Fitting a nanobody to a HicB family antitoxin

The surface this nanobody covers combines strands, a helix and nearby loops, mixing acidic side chains with nonpolar ones. It belongs to a type II toxin-antitoxin system HicB family antitoxin from Dehalococcoides mccartyi.

Target sequence: MKTISKNLDYYMELPYTVVIEPDEDNDGGTYFVARILEIPDCMGDGDTPAESLESLAIHKRMWLEAQLADESYIPEPQQKFSGKFNVRVGSDLHRKLSKTAAMQDMSLNQFVTEKLAEAVGNP

Starting nanobody: QLQLVESGGGLVQAGGSMRLSCAASGTTRGMFLGWHRQAPGKQRELVAKIYFSGIIYDDSVKGRFTISRDNTKNTVYLQMNSLKVEDTAVYYCAATSVFDEDYTYWGQGTQVTVSS

Predicted structure:
Amino acid sequence: MKTISKNLDYYMELPYTVVIEPDEDNDGGTYFVARILEIPDCMGDGDTPAESLESLAIHKRMWLEAQLADESYIPEPQQKFSGKFNVRVGSDLHRKLSKTAAMQDMSLNQFVTEKLAEAVGNP
Amino acid sequence: QLQLVESGGGLVQAGGSMRLSCAASGTTRGMFLGWHRQAPGKQRELVAKIYFSGIIYDDSVKGRFTISRDNTKNTVYLQMNSLKVEDTAVYYCAATSVFDEDYTYWGQGTQVTVSS
């Protein structure tokens, strides 16, 4: 029995990189083209950025269905976690974290990292 | 207003080939371009449609018919090979919204007749 693997729903929810660019037709009208960087054949267009995204999603589904039926290669977006993200904690909490870290002879980053690790179950 | 004009139909012997063309006047953004056909006494049915690189064929024509699109001329083509008598129909060019299949522009149709 084959292992359950990646199906249409799996790929439809992957965080592909979408680029939307305006373009002009020969009549000077503006429209929008959306494309998936990791799947260069996938494009959509529309009179607004939102329409171009909807058209892209329809094309993406068609493309994925074809690749899955042929058991052909499907690129996946490269997901990287840099270890950096922004959190707004408010000035009062920021001050308390800074003071507490200093009292323990730790940088703010070290102290916050330690507490976040505890929060997700990393003793 | 989008207008669609078909050309290329006619009479052909079974086993032969024929190429249909459809020129669109107006924008086809956000639309499938394609072909439907209606044989005598039957309902109109999809033959093929294309949006960017996405192509759908009816199973009865796969391997025999090829749809293509020239965006610079806003024209869609249907190359029909290995024609059979059952391919006899009026062929309609269609532009169908990718958002709503009920929103479709139709050409006037071109007769294709395949004789045995």

Every structure and binding effect here is a computed estimate, presumably reasonable but not measured. Numbering runs sequentially along each chain, not by an antibody scheme. Each round edits the binding loops (CDR1 to CDR3) of the current lead, the best binder so far.

Round 1. Problem: Does changing isoleucine 56 to leucine, in CDR2, make the binder hold the target more tightly?

Solution: No, predicted binding is essentially unchanged. Neither version can be placed reliably on the target, so contacts offer no explanation. The starting design remains the current lead.

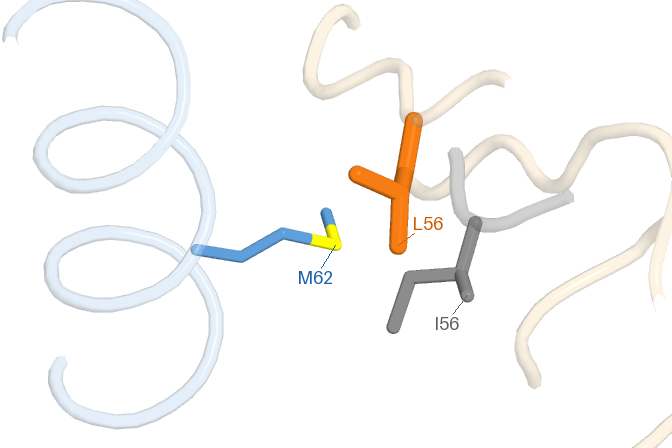
Isoleucine 56 to leucine, with the old side chain gray, the new one orange and target Met62 blue. Only one of the repeated predictions is pictured each time, with dashes for its possible hydrogen bonds; a bond that most other predictions lack is treated as absent in the text.

Round 2. Problem: Is phenylalanine 99 to asparagine, in CDR3, a gain or a loss for binding?

Solution: A predicted loss, so Phe99 stays. An aromatic ring gives way to a small polar amide, but without a trustworthy pose for either version, the cause is unclear.

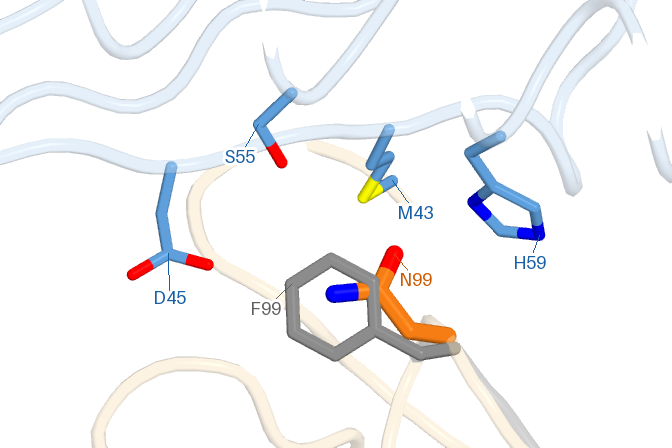
Phenylalanine 99 to asparagine, with the old binder laid onto the new pose, beside target Met43, Asp45, Ser55 and His59.

Round 3. Problem: Should we worry that valine 98 to leucine, in CDR3, might wreck binding?

Solution: No, it is predicted to enhance it. The previously uncertain binder now takes a definite position, with Leu98 against Ser55 and Ile58 on the target helix. Leucine's extra reach plausibly improves the fit. This variant becomes the current lead.

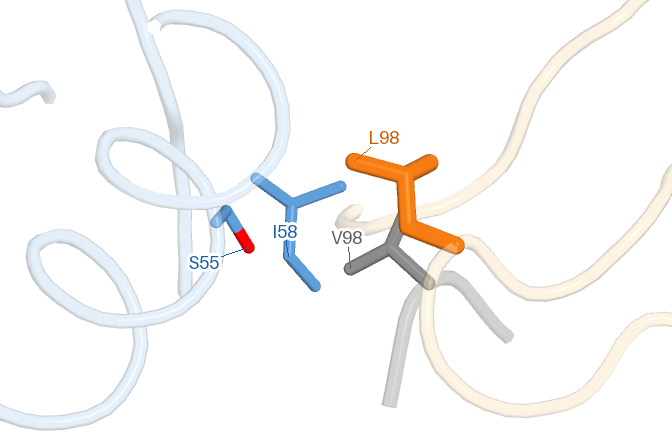
Valine 98 to leucine, with target Ser55 and Ile58.

Round 4. Problem: Does glycine 54 to arginine, in CDR2, make the association less stable?

Solution: Yes, the modelled association is less stable. The backbone of binder Gly54 hydrogen-bonds to target His59, whereas the arginine variant has no dependable placement. A long, charged side chain may suit this part of the helix poorly. The edit is dropped.

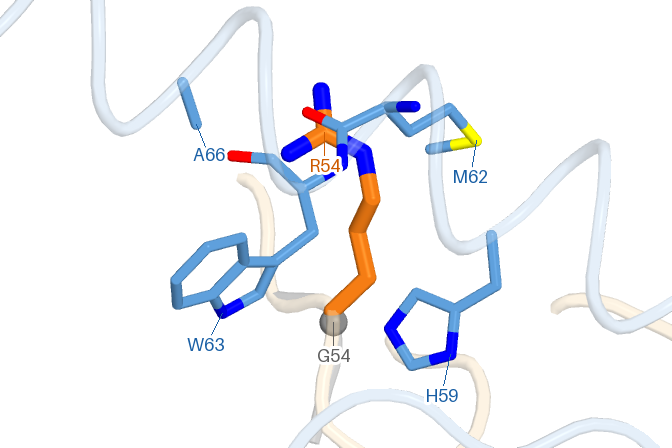
Glycine 54 to arginine, overlaid on the earlier pose, with target His59, Met62, Trp63 and Ala66.

Round 5. Problem: Do arginine 29 to serine and glycine 30 to alanine, both in CDR1, tighten binding?

Solution: No, predicted binding is far weaker. In the current lead, Arg29 forms salt bridges with target Asp25 and Asp47 and rests on Tyr31, Asp45 and Gly46, while the binder's Gly30 backbone hydrogen-bonds to target Asp45. The variant cannot be positioned reliably. Serine lacks arginine's reach and charge, but either edit could be responsible, and neither is kept.

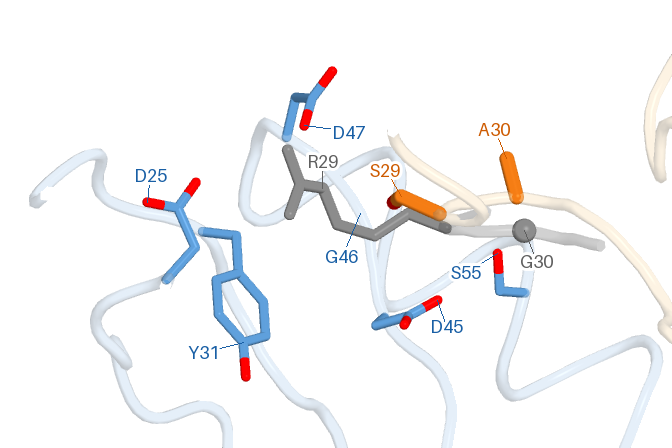
Arginine 29 to serine and glycine 30 to alanine, overlaid on the earlier pose, with target Asp25, Tyr31, Asp45 and Asp47.

Round 6. Problem: Are phenylalanine 32 to tryptophan, in CDR1, and tyrosine 51 to leucine, in CDR2, together a gain or a loss?

Solution: A large predicted loss. Binder Phe32 lies against target Met62. Binder Tyr51 touches target Gly44, Ser55 and His59 and hydrogen-bonds to the backbone and side chain of Asp45. With both replaced, the pose becomes uncertain. Tryptophan may be too bulky, and leucine has no hydroxyl to offer, but these effects cannot be separated. The current lead stands.

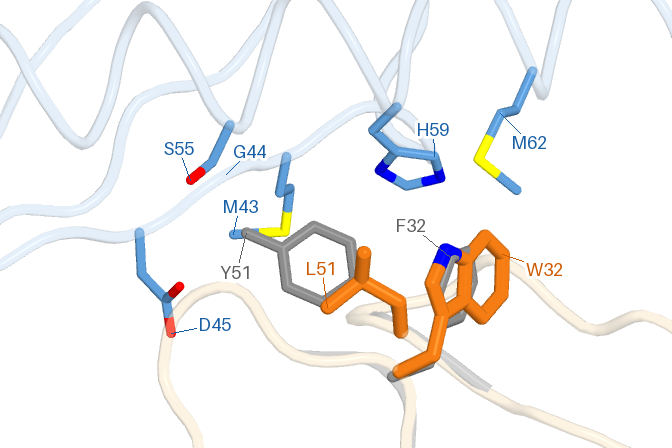
Phenylalanine 32 to tryptophan and tyrosine 51 to leucine, overlaid on the earlier pose, with target Gly44, Asp45, His59 and Met62.

Round 7. Problem: Should we fear for binding with arginine 29 to histidine, in CDR1, and serine 53 to alanine, in CDR2?

Solution: No, binding is predicted to improve greatly. Binder His29 gives up arginine's salt bridges but sits against target Asp25, Tyr31 and Asp45. Binder Ala53 trades serine's hydrogen bond to the backbone of target Asp41 for simple packing on that loop residue. Polar contacts must compete with water, so a compact fit may be worth more here, although neither edit can yet take the credit. Both enter the current lead.

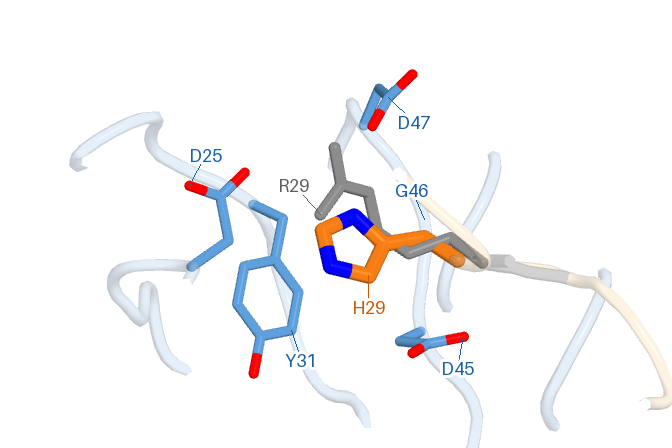
Arginine 29 to histidine, with target Asp25, Tyr31, Asp45 and Asp47.

Round 8. Problem: Do tyrosine 51 to phenylalanine and glycine 54 to asparagine, both in CDR2, destabilize the association?

Solution: Yes, the computed association is far less stable. Binder Phe51 still meets target Gly44 and His59 but loses its packing and hydrogen bonds with Asp45. Binder Asn54 touches target His59 without glycine's backbone hydrogen bond. The missing tyrosine hydroxyl is a plausible cause, though asparagine may contribute. Both edits are discarded.

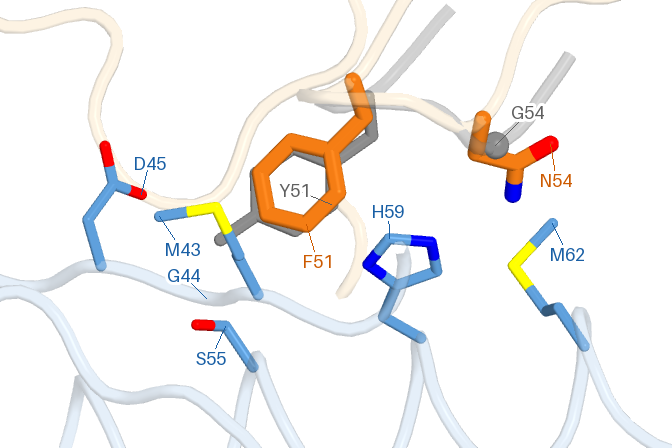
Tyrosine 51 to phenylalanine and glycine 54 to asparagine, with target Gly44, Asp45 and His59.

Round 9. Problem: With glycine 30 to tyrosine, in CDR1, and phenylalanine 52 to lysine, in CDR2, does the variant bind more tightly than the current lead?

Solution: No, modelled binding is much weaker. Binder Gly30 bonds through its backbone to target Asp45, and binder Phe52 covers the target strand at Met43, Gly44 and Asp45. After the edits, no convincing pose emerges. Added bulk at 30, a charge replacing the ring at 52, or both could be at fault. Neither is kept.

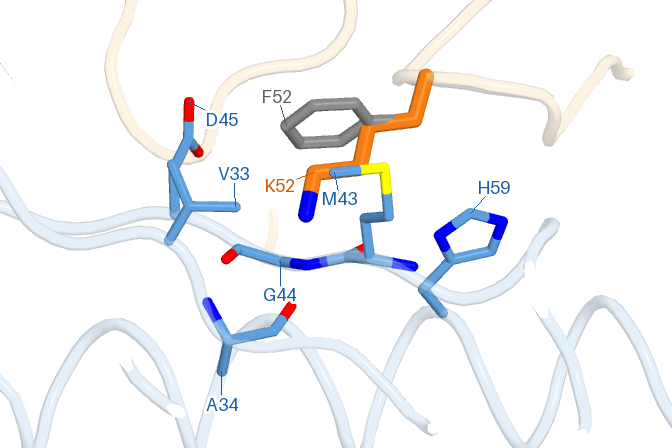
Phenylalanine 52 to lysine, overlaid on the earlier pose, with target Met43, Gly44 and Asp45.

Round 10. Problem: Would you call phenylalanine 32 to leucine a gain or a loss?

Solution: A large computed loss, so Phe32 stays. Its ring rests on target Met62, while the leucine variant has no clear placement. Aromatic rings pair well with methionine's sulfur, which suggests that being nonpolar is not enough here.

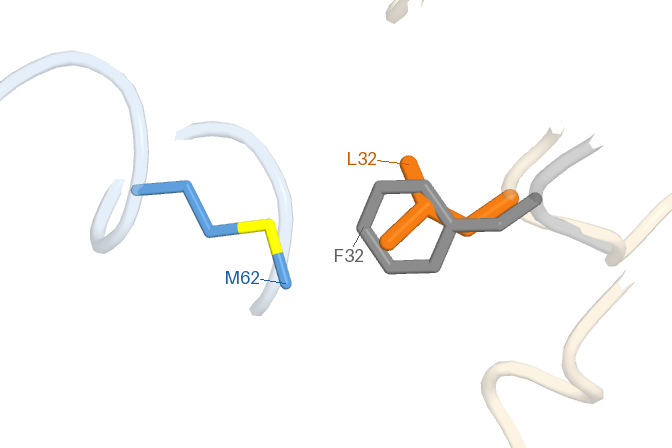
Phenylalanine 32 to leucine, with target Met62.

Round 11. Problem: Is there reason to worry about phenylalanine 32 to methionine together with leucine 98 to glutamine?

Solution: Yes, binding is predicted to worsen sharply. Both binder positions lean on the target helix, Phe32 at Met62 and Leu98 at Ser55 and Ile58, and the variant's pose is unresolved. Losing the ring and making position 98 polar could each loosen that grip. The current lead is unchanged.

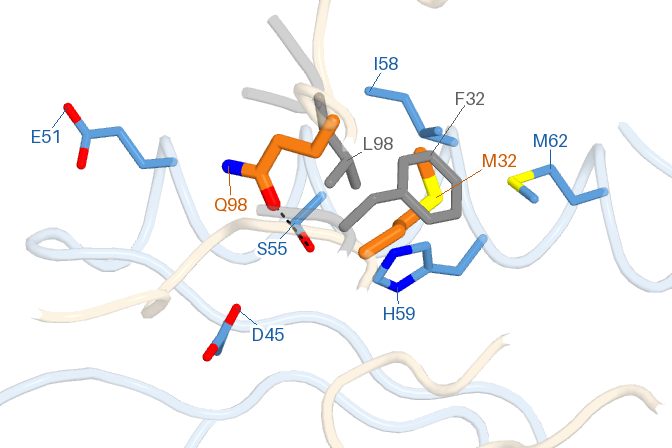
Phenylalanine 32 to methionine and leucine 98 to glutamine, with target Ser55, Ile58 and Met62.

Round 12. Problem: Does phenylalanine 32 to valine make the complex less stable?

Solution: Yes, the predicted complex is far less stable, and its arrangement becomes uncertain. Short, branched valine probably cannot reproduce the ring's broad contact with target Met62. Binder Phe32 is retained.

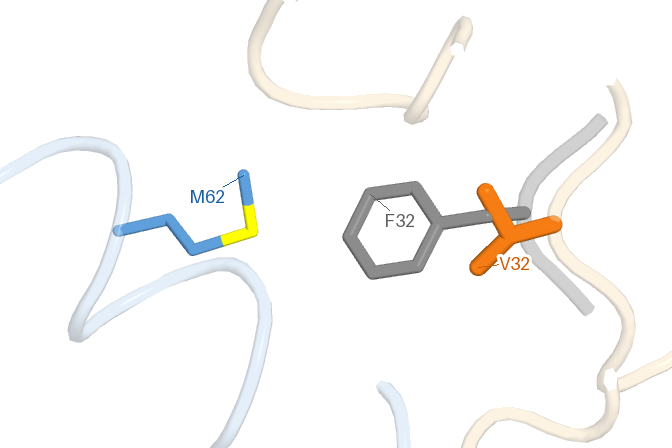
Phenylalanine 32 to valine, with target Met62.

Round 13. Problem: Does glycine 54 to leucine give tighter binding than the current lead?

Solution: Yes, predicted binding is tighter. Glycine's backbone hydrogen bond to target His59 gives way to packing against both His59 and Met62. Since arginine fares worse at this position, the benefit seems to come from nonpolar bulk meeting the helix, not size alone. Leu54 joins the current lead.

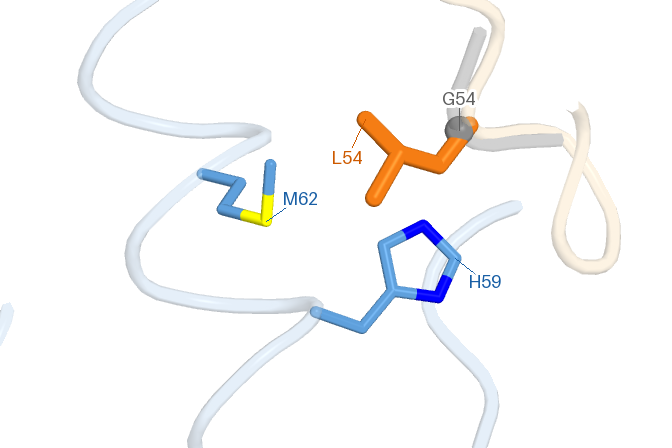
Glycine 54 to leucine, with target His59 and Met62.

Round 14. Problem: Are histidine 29 to arginine and leucine 98 to valine, both returns to starting residues, a gain or a loss?

Solution: A predicted loss. Binder Arg29 keeps histidine's contacts with target Tyr31 and Asp45 and regains salt bridges to Asp25 and Asp47. Binder Val98, like leucine, touches target Ser55 and Ile58. These contacts do not explain the decline, but the restored bridges evidently fail to prevent it. Neither edit is adopted.

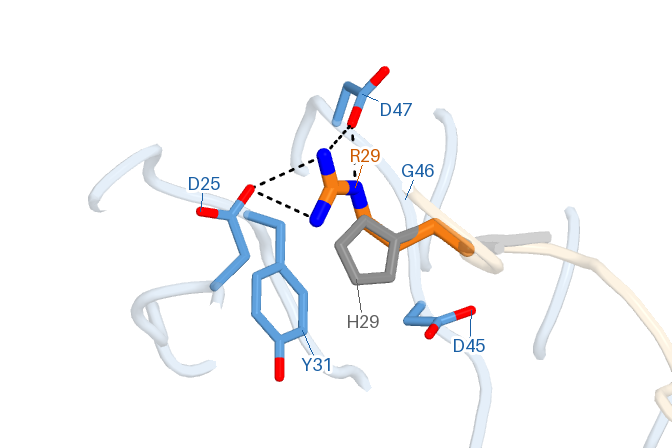
Histidine 29 to arginine, with target Asp25, Tyr31, Asp45 and Asp47.

Round 15. Problem: Should we worry that leucine 54 to phenylalanine might spoil binding?

Solution: No, it seems to leave predicted binding alone. Binder Phe54 keeps the contacts with target His59 and Met62 and also reaches Trp63. There appears to be room for a larger nonpolar group, but no clear reward for it. Leu54 stays.

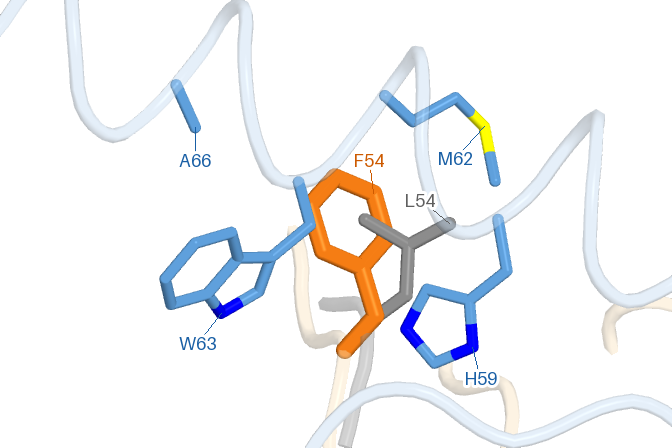
Leucine 54 to phenylalanine, with target His59, Met62 and Trp63.

Round 16. Problem: Does leucine 98 to valine, by itself, make the association less stable?

Solution: Yes, modelled stability falls. Both side chains meet target Ser55 and Ile58, so the difference presumably lies in how snugly the longer leucine fits. This edit alone could account for the loss in round 14. Leu98 is kept.

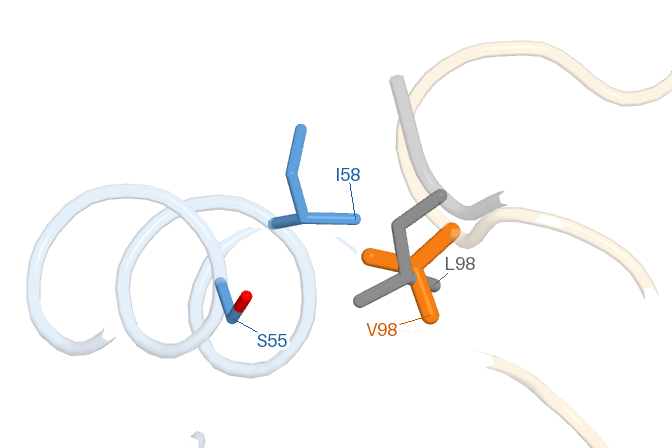
Leucine 98 to valine, with target Ser55 and Ile58.

Round 17. Problem: Do glycine 30 to lysine and leucine 54 to phenylalanine together tighten binding?

Solution: No, computed binding is essentially unchanged. Binder Lys30 preserves the backbone hydrogen bond to target Asp45, touches Gly46 and forms salt bridges with Asp47 and Glu51. Binder Phe54 again adds target Trp63, and binder Phe52 picks up target Val33. Position 30 can therefore accept a side chain, though the cost of pulling charges from water may cancel the new attraction. The current lead stands.

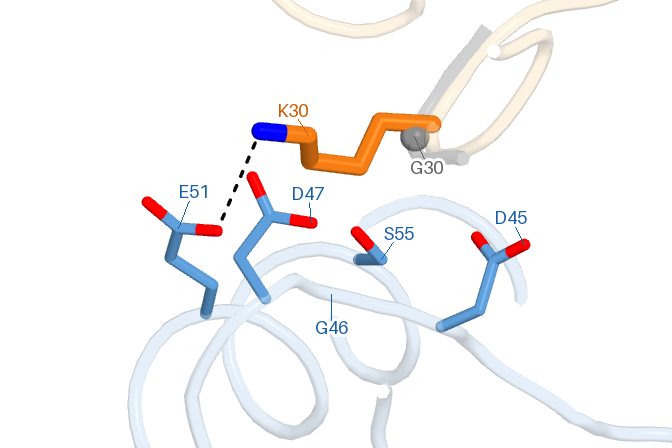
Glycine 30 to lysine, with target Asp45, Gly46, Asp47 and Glu51.

Round 18. Problem: Are leucine 98 to valine and glutamate 101 to proline, both in CDR3, a gain or a loss?

Solution: A predicted loss. Binder Val98 still meets target Ser55 and Ile58, and position 101 makes no lasting target contact before or after. Binder His29 gains a contact with target Asp25. The result resembles that of valine alone, suggesting that proline offers no rescue. Both edits are dropped.

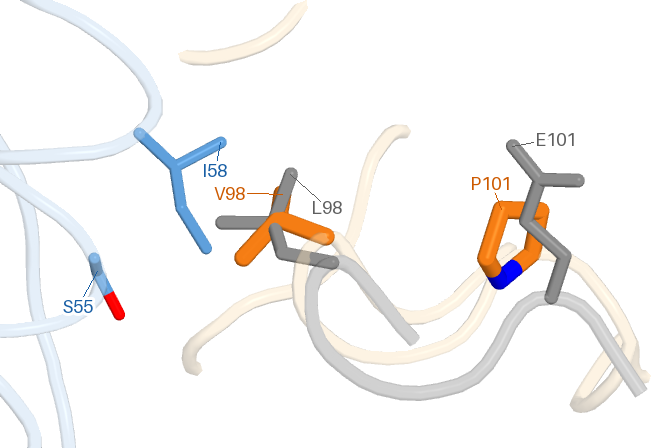
Leucine 98 to valine and glutamate 101 to proline, with target Ser55 and Ile58.

The best design overall comes from round 13 and carries arginine 29 to histidine, serine 53 to alanine, glycine 54 to leucine and valine 98 to leucine. It is predicted to bind far better than the start, with moderate confidence in the modelled interface.

Final nanobody: QLQLVESGGGLVQAGGSMRLSCAASGTTHGMFLGWHRQAPGKQRELVAKIYFALIIYDDSVKGRFTISRDNTKNTVYLQMNSLKVEDTAVYYCAATSLFDEDYTYWGQGTQVTVSS

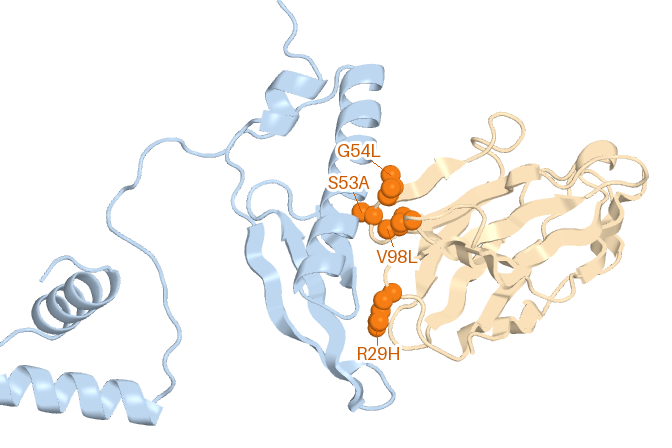
The final complex, with the target pale blue, the binder pale orange and side chains that differ from the start as orange spheres.

Along the target's strands, the predictions favor close packing and hydrogen bonds around Asp45. That means tyrosine at binder position 51 with its hydroxyl, phenylalanine at 52 over target Met43 to Asp45, and a backbone hydrogen bond from binder position 30, which glycine or lysine can supply. Binder His29, against target Tyr31 and Asp45, and binder Ala53, against target Asp41, are favored as a pair.

Along the helix, the predictions favor well-fitted nonpolar side chains on the binder: Phe32 on target Met62, leucine or phenylalanine at 54 on target His59 and Met62, Leu98 on target Ser55 and Ile58, and Phe99 on target Glu54, Ser55 and Ile58. They argue against removing the binder's rings at 32 or 99, shortening 98 to valine, or placing arginine at 54. Although the site is acidic, variants that add salt bridges show no predicted gain.